# Nanobody variants against an ester cyclase from Rhodobacterales

Target ester cyclase: MTNSELLQNFIQAVWINGDLGAVDQLFAPDAGADGLLPDMTLTPEDFKTMVMALLNLVQEPEISLVKMLEDEDWVAMMMRVRAQSQIGPDQISATGQIMARFKDGKIVEVYNHFDFLGLFQQLGLIPHEAVTLCLSGEPLG

Starting nanobody, numbered sequentially along its chain: DVQLQASGGGSVQAGGSLRLSCVASQNNIENYLFGWYRQVPGSQRERVALIYEDNSMYAGSVEGRFTISRDNAKNSIYLQMNNLKPEDSAVYYCRAMGKGQYWGQGTQVTVSS

Folding the sequences together gives this model.
């Protein structure tokens, strides 16, 4: 099984199927997840908690592959996520990227760049005009 | 295969309490993400609570009133529902999520004003 197939299976297991045990199976013991919180590397346990929190905000998530690239031990995936809001009536569409480095079939480091701003705007948790205000130099709060 | 049997539904007046139970037919349920869902006829199922290991999360509409818990020794997941409101009336389902996806049979909760 290629590193690309391992990453695809992991994404399906965790985010679509809610199989949080897959984190423990694929992450190396000292591995962490970067890019989800500012200046923090999440442990596998903290990552599972964040996954659970995000799954609590949506239902019926679907993930489609935009592009996958593999170079040596690295896999980069760009994906589109669609889901229904759990906290309102709206449907959600957002994109994200993952870069993961593999060793011996395990993730040893992973970096996430997901459109959380777009997600939280569509969920009604961040004002629709937040980016426009920030681009004009206006603080949000 | 995991088979789930939900029970504990019934009729209660507003402000009352009920406790739902979901018993799994297989052992080793500790590795599953469990949820309680509810559905009013003509609507989509709504997730009301999730539990994985010792972490639990709730829909905003039930937070502070409902508590999800698990007893791995009894292969059971519970939903304690306090301060019930008429809008909590629904068929409640438990769900196990892991290497497979499993739903329990529904149990009716009816809350009268």
């Amino acid at each position: 099984m290629t590193n690309s197939e391992l990453l695809q299976n992991f994404i399906q297991a965790v985010w679509i199927n809610g199989d949080l045990g897959a984190v423990d199976q694929l992450f190396a013991p000292d591995a962490g997840a970067d890019g989800l919180l500012p200046d923090m590397t999440l442990t596998p346990e903290d990552f599972k908690t964040m996954v659970m929190a995000l799954l609590n905000l949506v239902q019926e998530p679907e993930i489609s592959l935009v592009k996958m690239l593999e170079d040596e031990d690295w896999v980069a995936m760009m994906m589109r996520v669609r889901a229904q809001s759990q906290i309102g009536p709206d449907q959600i569409s957002a994109t994200g990227q993952i870069m993961a480095r593999f060793k011996d079939g395990k993730i040893v480091e992973v970096y996430n760049h997901f459109d959380f701003l777009g997600l939280f705007q569509q969920l009604g948790l961040i004002p629709h005009e937040a980016v426009t205000l920030c681009l004009s130099g206006e603080p949000l709060g | 295969d995991v088979q789930l049997q939900a029970s504990g539904g019934g009729s209660v007046q507003a402000g009352g309490s009920l406790r739902l139970s979901c018993v799994a037919s297989q052992n080793n349920i500790e590795n599953y993400l469990f949820g309680w869902y509810r559905q009013v006829p003509g609507s989509q199922r709504e997730r009301v609570a999730l539990i994985y290991e010792d972490n639990s999360m709730y829909a905003g509409s039930v937070e502070g009133r409902f508590t999800i818990s698990r007893d791995n020794a009894k292969n059971s997941i519970y939903l304690q529902m306090n301060n019930l409101k008429p809008e909590d009336s629904a068929v409640y389902y438990c769900r196990a999520m892991g290497k497979g996806q499993y739903w329990g049979q529904g149990t009716q909760v009816t809350v009268s004003s």

Every structure here was computed, and every statement about binding comes from a prediction of the interface rather than a measurement.

## CDR1 and its neighbors around the target's Met52

The first variant changed the binder's Leu33 to Ile and Glu53 to Leu, and the pair greatly weakened the predicted interaction. In the starting design, which served as parent, Leu33 of CDR1 rested against the target's Gly18 and Met52. Glu53 of CDR2 lay near the target's Glu45, a like charge. Removing that repulsion might have helped, but the variant could not be placed reliably on the target. Isoleucine branches closer to the backbone than leucine and may have fitted poorly, although either mutation could have been responsible.

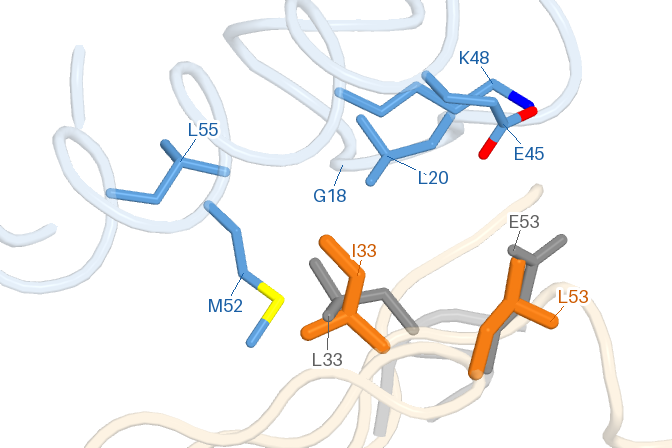
Leu33 to Ile and Glu53 to Leu near the target's Gly18, Glu45 and Met52, with old side chains in gray, new ones in orange and target residues in blue. In every panel, a dashed line is a polar contact in that particular model; a bond that most other predictions lack is treated as absent in the text.

The variant with Leu33 to Val and Tyr52 to His showed a loss of predicted affinity. The shorter Val33 touched the target's Leu20 in place of Gly18 and Met52. Tyr52, in CDR2, had lain against the target's Leu20, Lys48 and Met52 and hydrogen-bonded to the backbone of Gly21. Histidine kept Leu20 and Met52 but gave up the rest, suggesting that the smaller side chains covered this surface less well.

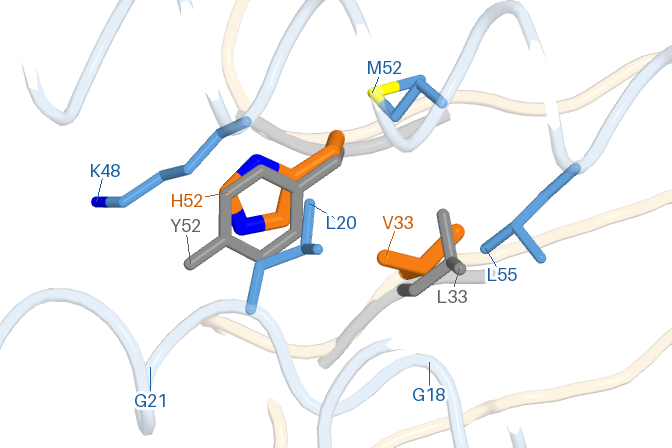
Tyr52 to His and Leu33 to Val beside the target's Gly18, Leu20, Gly21, Lys48 and Met52.

Introduced into the binder, Leu33 to Phe and Gly98 to Gln severely compromised the computed affinity. Gly98, in CDR3, had only grazed the target's Asn17 and Asp19, and the variant had no dependable binding mode. An aromatic ring may have crowded the space that Leu33 filled beside the target's Met52, or the loop may have needed glycine's flexibility.

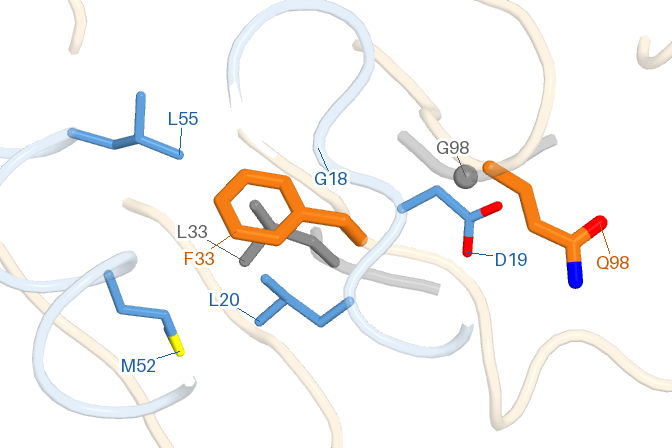
Leu33 to Phe and Gly98 to Gln near the target's Gly18, Asp19 and Met52.

With Leu33 changed to Asn and Met97 to His, the target was expected to be held far more weakly. Both original side chains had touched the target's Gly18, Met97 doing so from CDR3, and no convincing complex emerged without them. Asparagine is close to leucine in size, but its polar amide is plausibly a poor partner for the target's Met52.

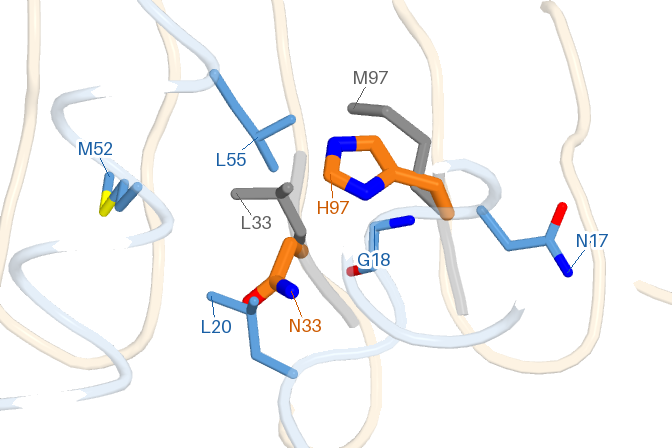
Leu33 to Asn and Met97 to His, laid onto the parent's pose near the target's Asn17, Gly18 and Met52.

Combining Tyr52 to His with Met57 to Thr weakened the modelled interaction. His52 again lacked the contact with the target's Lys48 and the bond to Gly21. Met57 of CDR2 had spanned the target's Met52, Ala53 and Asn56, whereas threonine no longer reached Ala53. The binder's Leu50 also lost touch with the target's Asn56. Both histidine variants had now fallen behind, which cast suspicion on that mutation without isolating it.

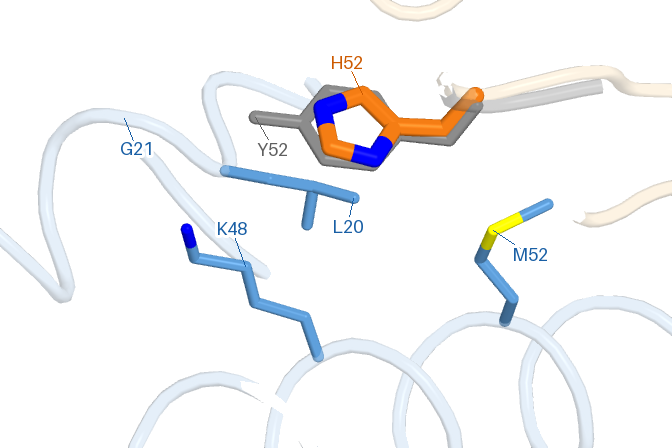
Tyr52 to His among the target's Leu20, Gly21, Lys48 and Met52.

## CDR2 along the helix and CDR3 at the target's Asn17

The variant carrying Asn55 to Glu and Met97 to Gln gained predicted affinity and became the new parent. In CDR2, Glu55 kept the contact with the target's Met52 but lost the hydrogen bond that asparagine had made to Thr49. Gln97 stayed against the target's Gly18 and added a hydrogen bond to the backbone of Asn17. Glutamine has roughly methionine's reach but ends in an amide, which suits an exposed backbone group. That bond was the likeliest source of the gain, though the mutations were not tested apart.

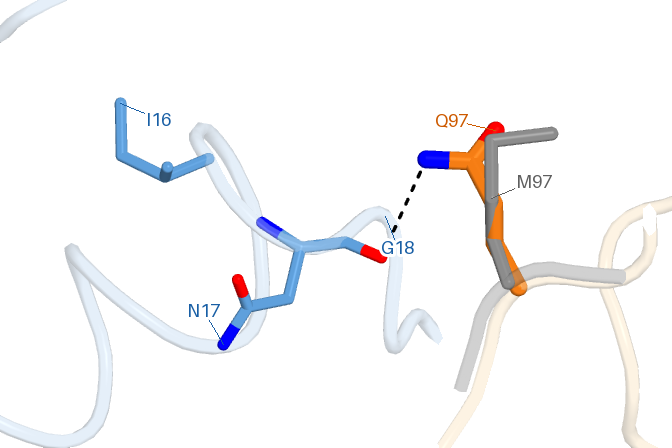
Met97 to Gln beside the target's Ile16, Asn17 and Gly18.

When Leu33 to Asn and Met57 to Leu were introduced into this parent, the computed affinity fell steeply. The model found no trustworthy placement for the variant. Both original residues had leaned on the target's Met52, so one of its neighbors had become polar and another branched and less flexible. Asn33 had already appeared in a much weaker variant, so the result said little about leucine at 57.

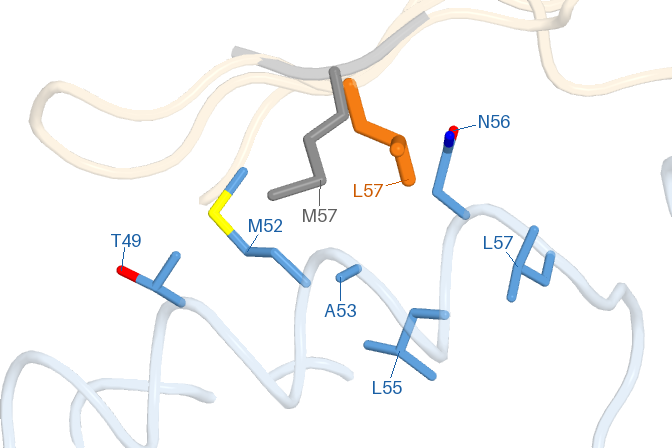
Met57 to Leu, laid onto the parent's pose by the target's Met52, Ala53 and Asn56.

With Ile51 to Arg and Tyr58 to Thr, both in CDR2, the target was predicted to be held more tightly, and this variant took over as parent. The contacts did not explain the gain. Arg51, like isoleucine, merely brushed the target's Met52, and Thr58 made the same hydrogen bond to the target's Asn56 as tyrosine had. That bond came from the binder's backbone, so it did not require an aromatic ring.

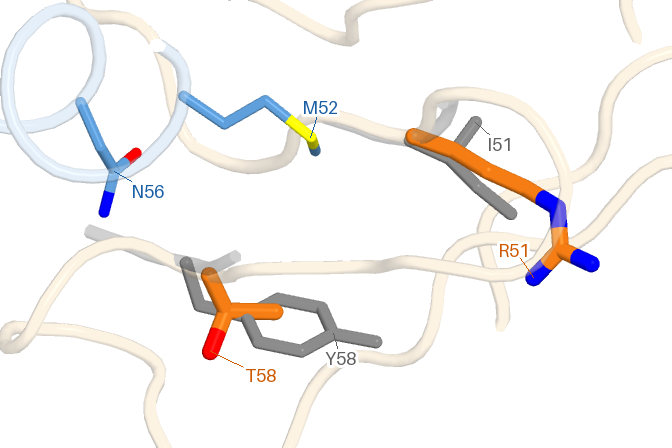
Tyr58 to Thr and Ile51 to Arg near the target's Met52 and Asn56.

The next pair, Leu50 to Met and Tyr52 to Arg, strengthened the predicted interaction and was carried forward. In the parent, Leu50 of CDR2 touched the target's Leu55 and Asn56, and the longer, unbranched methionine reached Met52 as well. Arg52 gave up tyrosine's contacts with the target's Leu20 and Gly21 but still lay along Lys48 and Met52. It also formed a salt bridge with the target's Glu45 and hydrogen bonds to that residue's backbone and to Thr49.

Arginine seemed suited to this site because its stalk could cover nonpolar surface while its tip reached polar partners, despite the nearby positive charge of the target's Lys48. Elsewhere, the binder's Glu55 now touched and hydrogen-bonded to the target's Thr49, and framework Arg47 settled against the target's Leu55. Framework Arg45 lost its backbone bond to the target's Gln59. Either mutation, or both, could have driven the improvement.

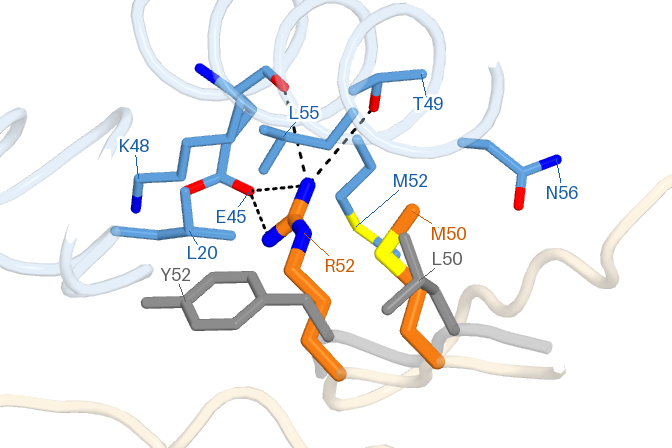
Tyr52 to Arg and Leu50 to Met against the target's Glu45, Lys48, Thr49, Met52, Leu55 and Asn56.

## The flanks of CDR2 and position 98 of CDR3

The variant with Arg51 to Asn and Ala59 to Phe suffered a large loss of predicted affinity. Its position on the target was uncertain. In the parent, Ala59 at the end of CDR2 sat against the target's Gln86, where a phenyl ring may have been too bulky. Arg51 had hardly any contact to lose, although an indirect role in supporting the loop remained possible.

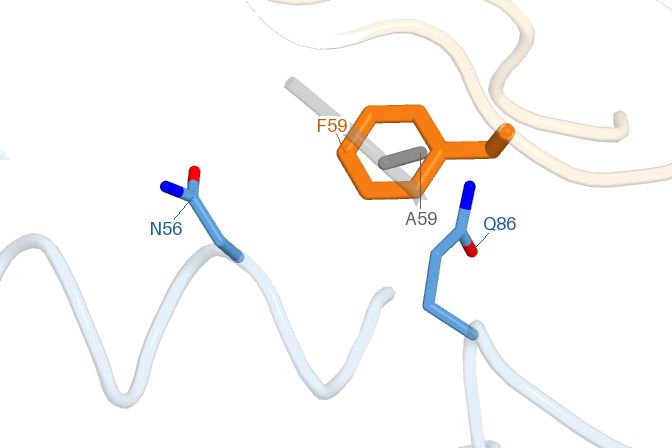
Ala59 to Phe near the target's Asn56 and Gln86.

Placing Arg51 to Ser and Gly98 to Thr in the binder sharply reduced its computed affinity and left it without a well-defined binding mode. Both original residues were peripheral, Arg51 by the target's Met52 and Gly98 by Asn17 and Asp19, so lost contacts hardly explained the result. Glycine can adopt backbone angles that threonine disfavors, and a change in loop shape was one possibility.

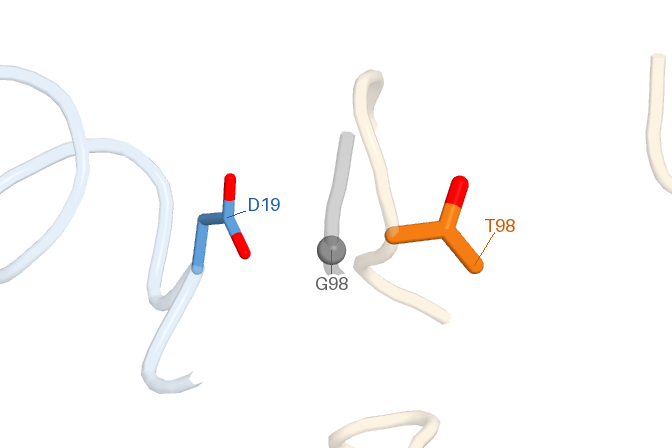
Gly98 to Thr, laid onto the parent's pose beside the target's Asp19.

With Met50 changed to Gly and Gly98 to Ser, the modelled hold on the target was much looser. No reliable complex was obtained. Glycine removed the side chain that had lain across the target's Met52, Leu55 and Asn56, probably leaving a gap in the middle of the interface. That made it impossible to judge whether even a small serine was tolerated at 98.

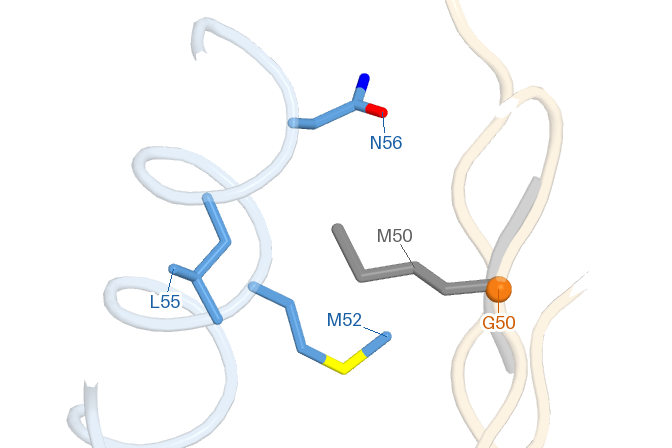
Met50 to Gly, laid onto the parent's pose by the target's Met52, Leu55 and Asn56.

## The binder's contacts along the helix and at its edges

Met50 to Leu together with Arg52 to Asn greatly weakened the predicted interaction. The restored Leu50 touched only the target's Met52. Asn52 met the target's Leu20 and Met52 but lost arginine's links to Glu45, Lys48 and Thr49, as might be expected of a short, neutral side chain.

The changes spread through the interface. The binder's Arg47 left the target's Leu55, Glu55 left Met52, and Thr58 lost its bond to Asn56. New bonds joined the binder's Arg47 to the target's Asn56 backbone and Gly98 to the Asn17 backbone, and the binder's Arg95 formed a salt bridge with the target's Glu60. These apparently could not make up for the losses at the center.

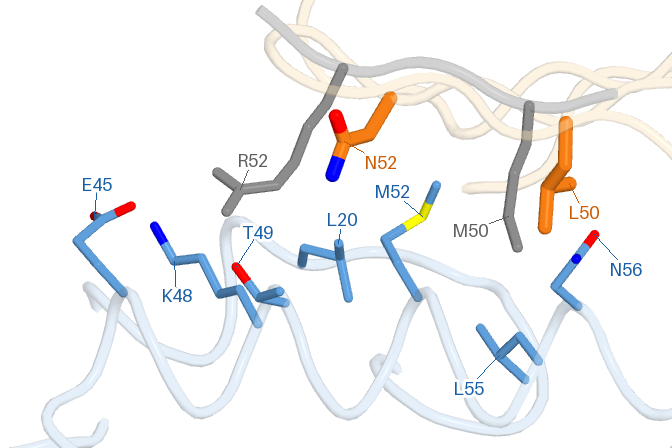
Arg52 to Asn and Met50 to Leu facing the target's Leu20, Glu45, Thr49, Met52, Leu55 and Asn56.

For the variant with Met50 to Tyr and Glu55 to Phe, predicted affinity dropped a long way. The model could not settle on how it would bind. Both parent residues had touched the target's Met52, and rigid rings may have overfilled the space around it. Phenylalanine also could not supply glutamate's hydrogen bond to the target's Thr49.

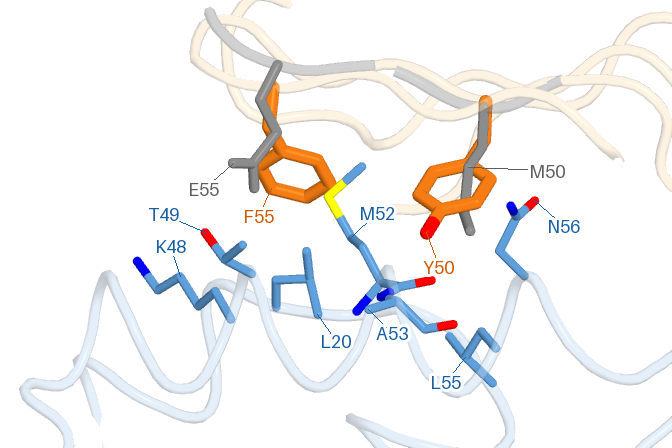
Met50 to Tyr and Glu55 to Phe, laid onto the parent's pose near the target's Thr49, Met52, Leu55 and Asn56.

Introduced together, Leu33 to Pro and Gly98 to Arg left the computed affinity badly compromised. In this parent, Leu33 still rested on the target's Met52, and proline would both shorten that side chain and constrain the backbone. Arginine might have paired with the target's nearby Asp19, but there was no credible complex in which to see such a bridge.

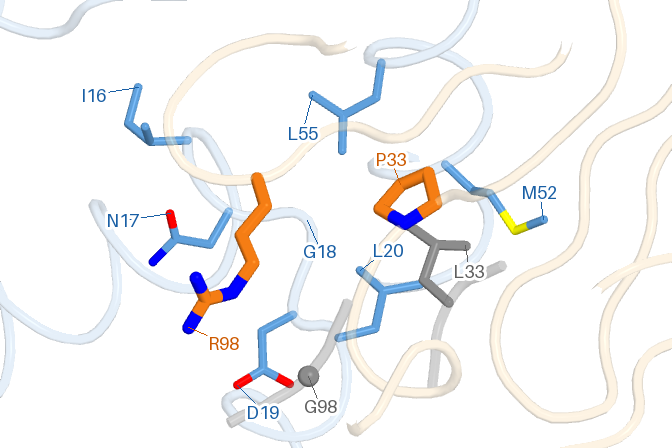
Leu33 to Pro and Gly98 to Arg near the target's Asn17, Asp19 and Met52.

With Thr58 to Lys and Gly98 to Leu, the binder was expected to grip the target far less firmly, and its placement was again unreliable. Thr58 had bonded to the target's Asn56 through its backbone, which lysine could in principle also do. Suspicion therefore leaned toward position 98, by the target's Asn17 and Asp19. Small, polar, charged and nonpolar replacements there had all accompanied large losses, though always alongside another mutation.

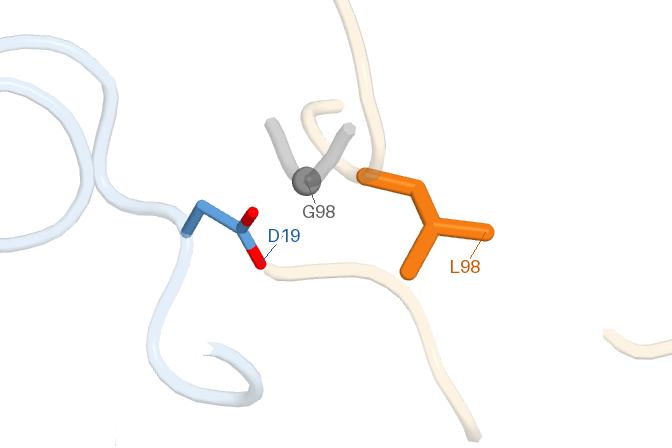
Gly98 to Leu, laid onto the parent's pose beside the target's Asp19.

## The interface as a whole

The best design carried Leu50 to Met, Ile51 to Arg, Tyr52 to Arg, Asn55 to Glu, Tyr58 to Thr and Met97 to Gln. It was predicted to bind far better than the starting nanobody, with a confidently modelled interface.

Its sequence: DVQLQASGGGSVQAGGSLRLSCVASQNNIENYLFGWYRQVPGSQRERVAMRREDESMTAGSVEGRFTISRDNAKNSIYLQMNNLKPEDSAVYYCRAQGKGQYWGQGTQVTVSS

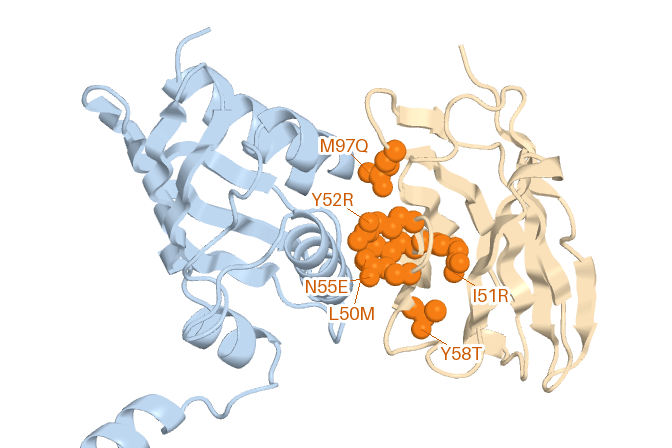
The whole final complex, with the target in pale blue, the binder in pale orange and the side chains that differ from the start as orange spheres.

The predictions favored a binder that surrounded the target's Met52 with aliphatic side chains. Leu33, Met50 and Met57 did this, with the methionines extending to the target's Ala53, Leu55 and Asn56. Further along the helix, they favored a long, positive residue at binder position 52 to reach the target's Glu45 and Thr49, and a hydrogen-bonding residue at 55, also facing Thr49.

At the edges, the favored design relied largely on backbone hydrogen bonds. The binder's Gln97 and Gln101 engaged the main chain of the target's Asn17, and the backbone of Thr58 met the target's Asn56. Framework Arg47 bonded to the target's Leu55, Val58, Gln59 and Gln86. Arg51 belonged to the favored combination, but its role remained unexplained.

The predictions argued against replacing the binder's Leu33 or Gly98, shortening the side chains at 51, 52 or 57, removing the one at 50, or placing aromatic rings at 50, 55 or 59. Because every mutation came in a pair, these preferences were firmest where several variants agreed, as at positions 33 and 98.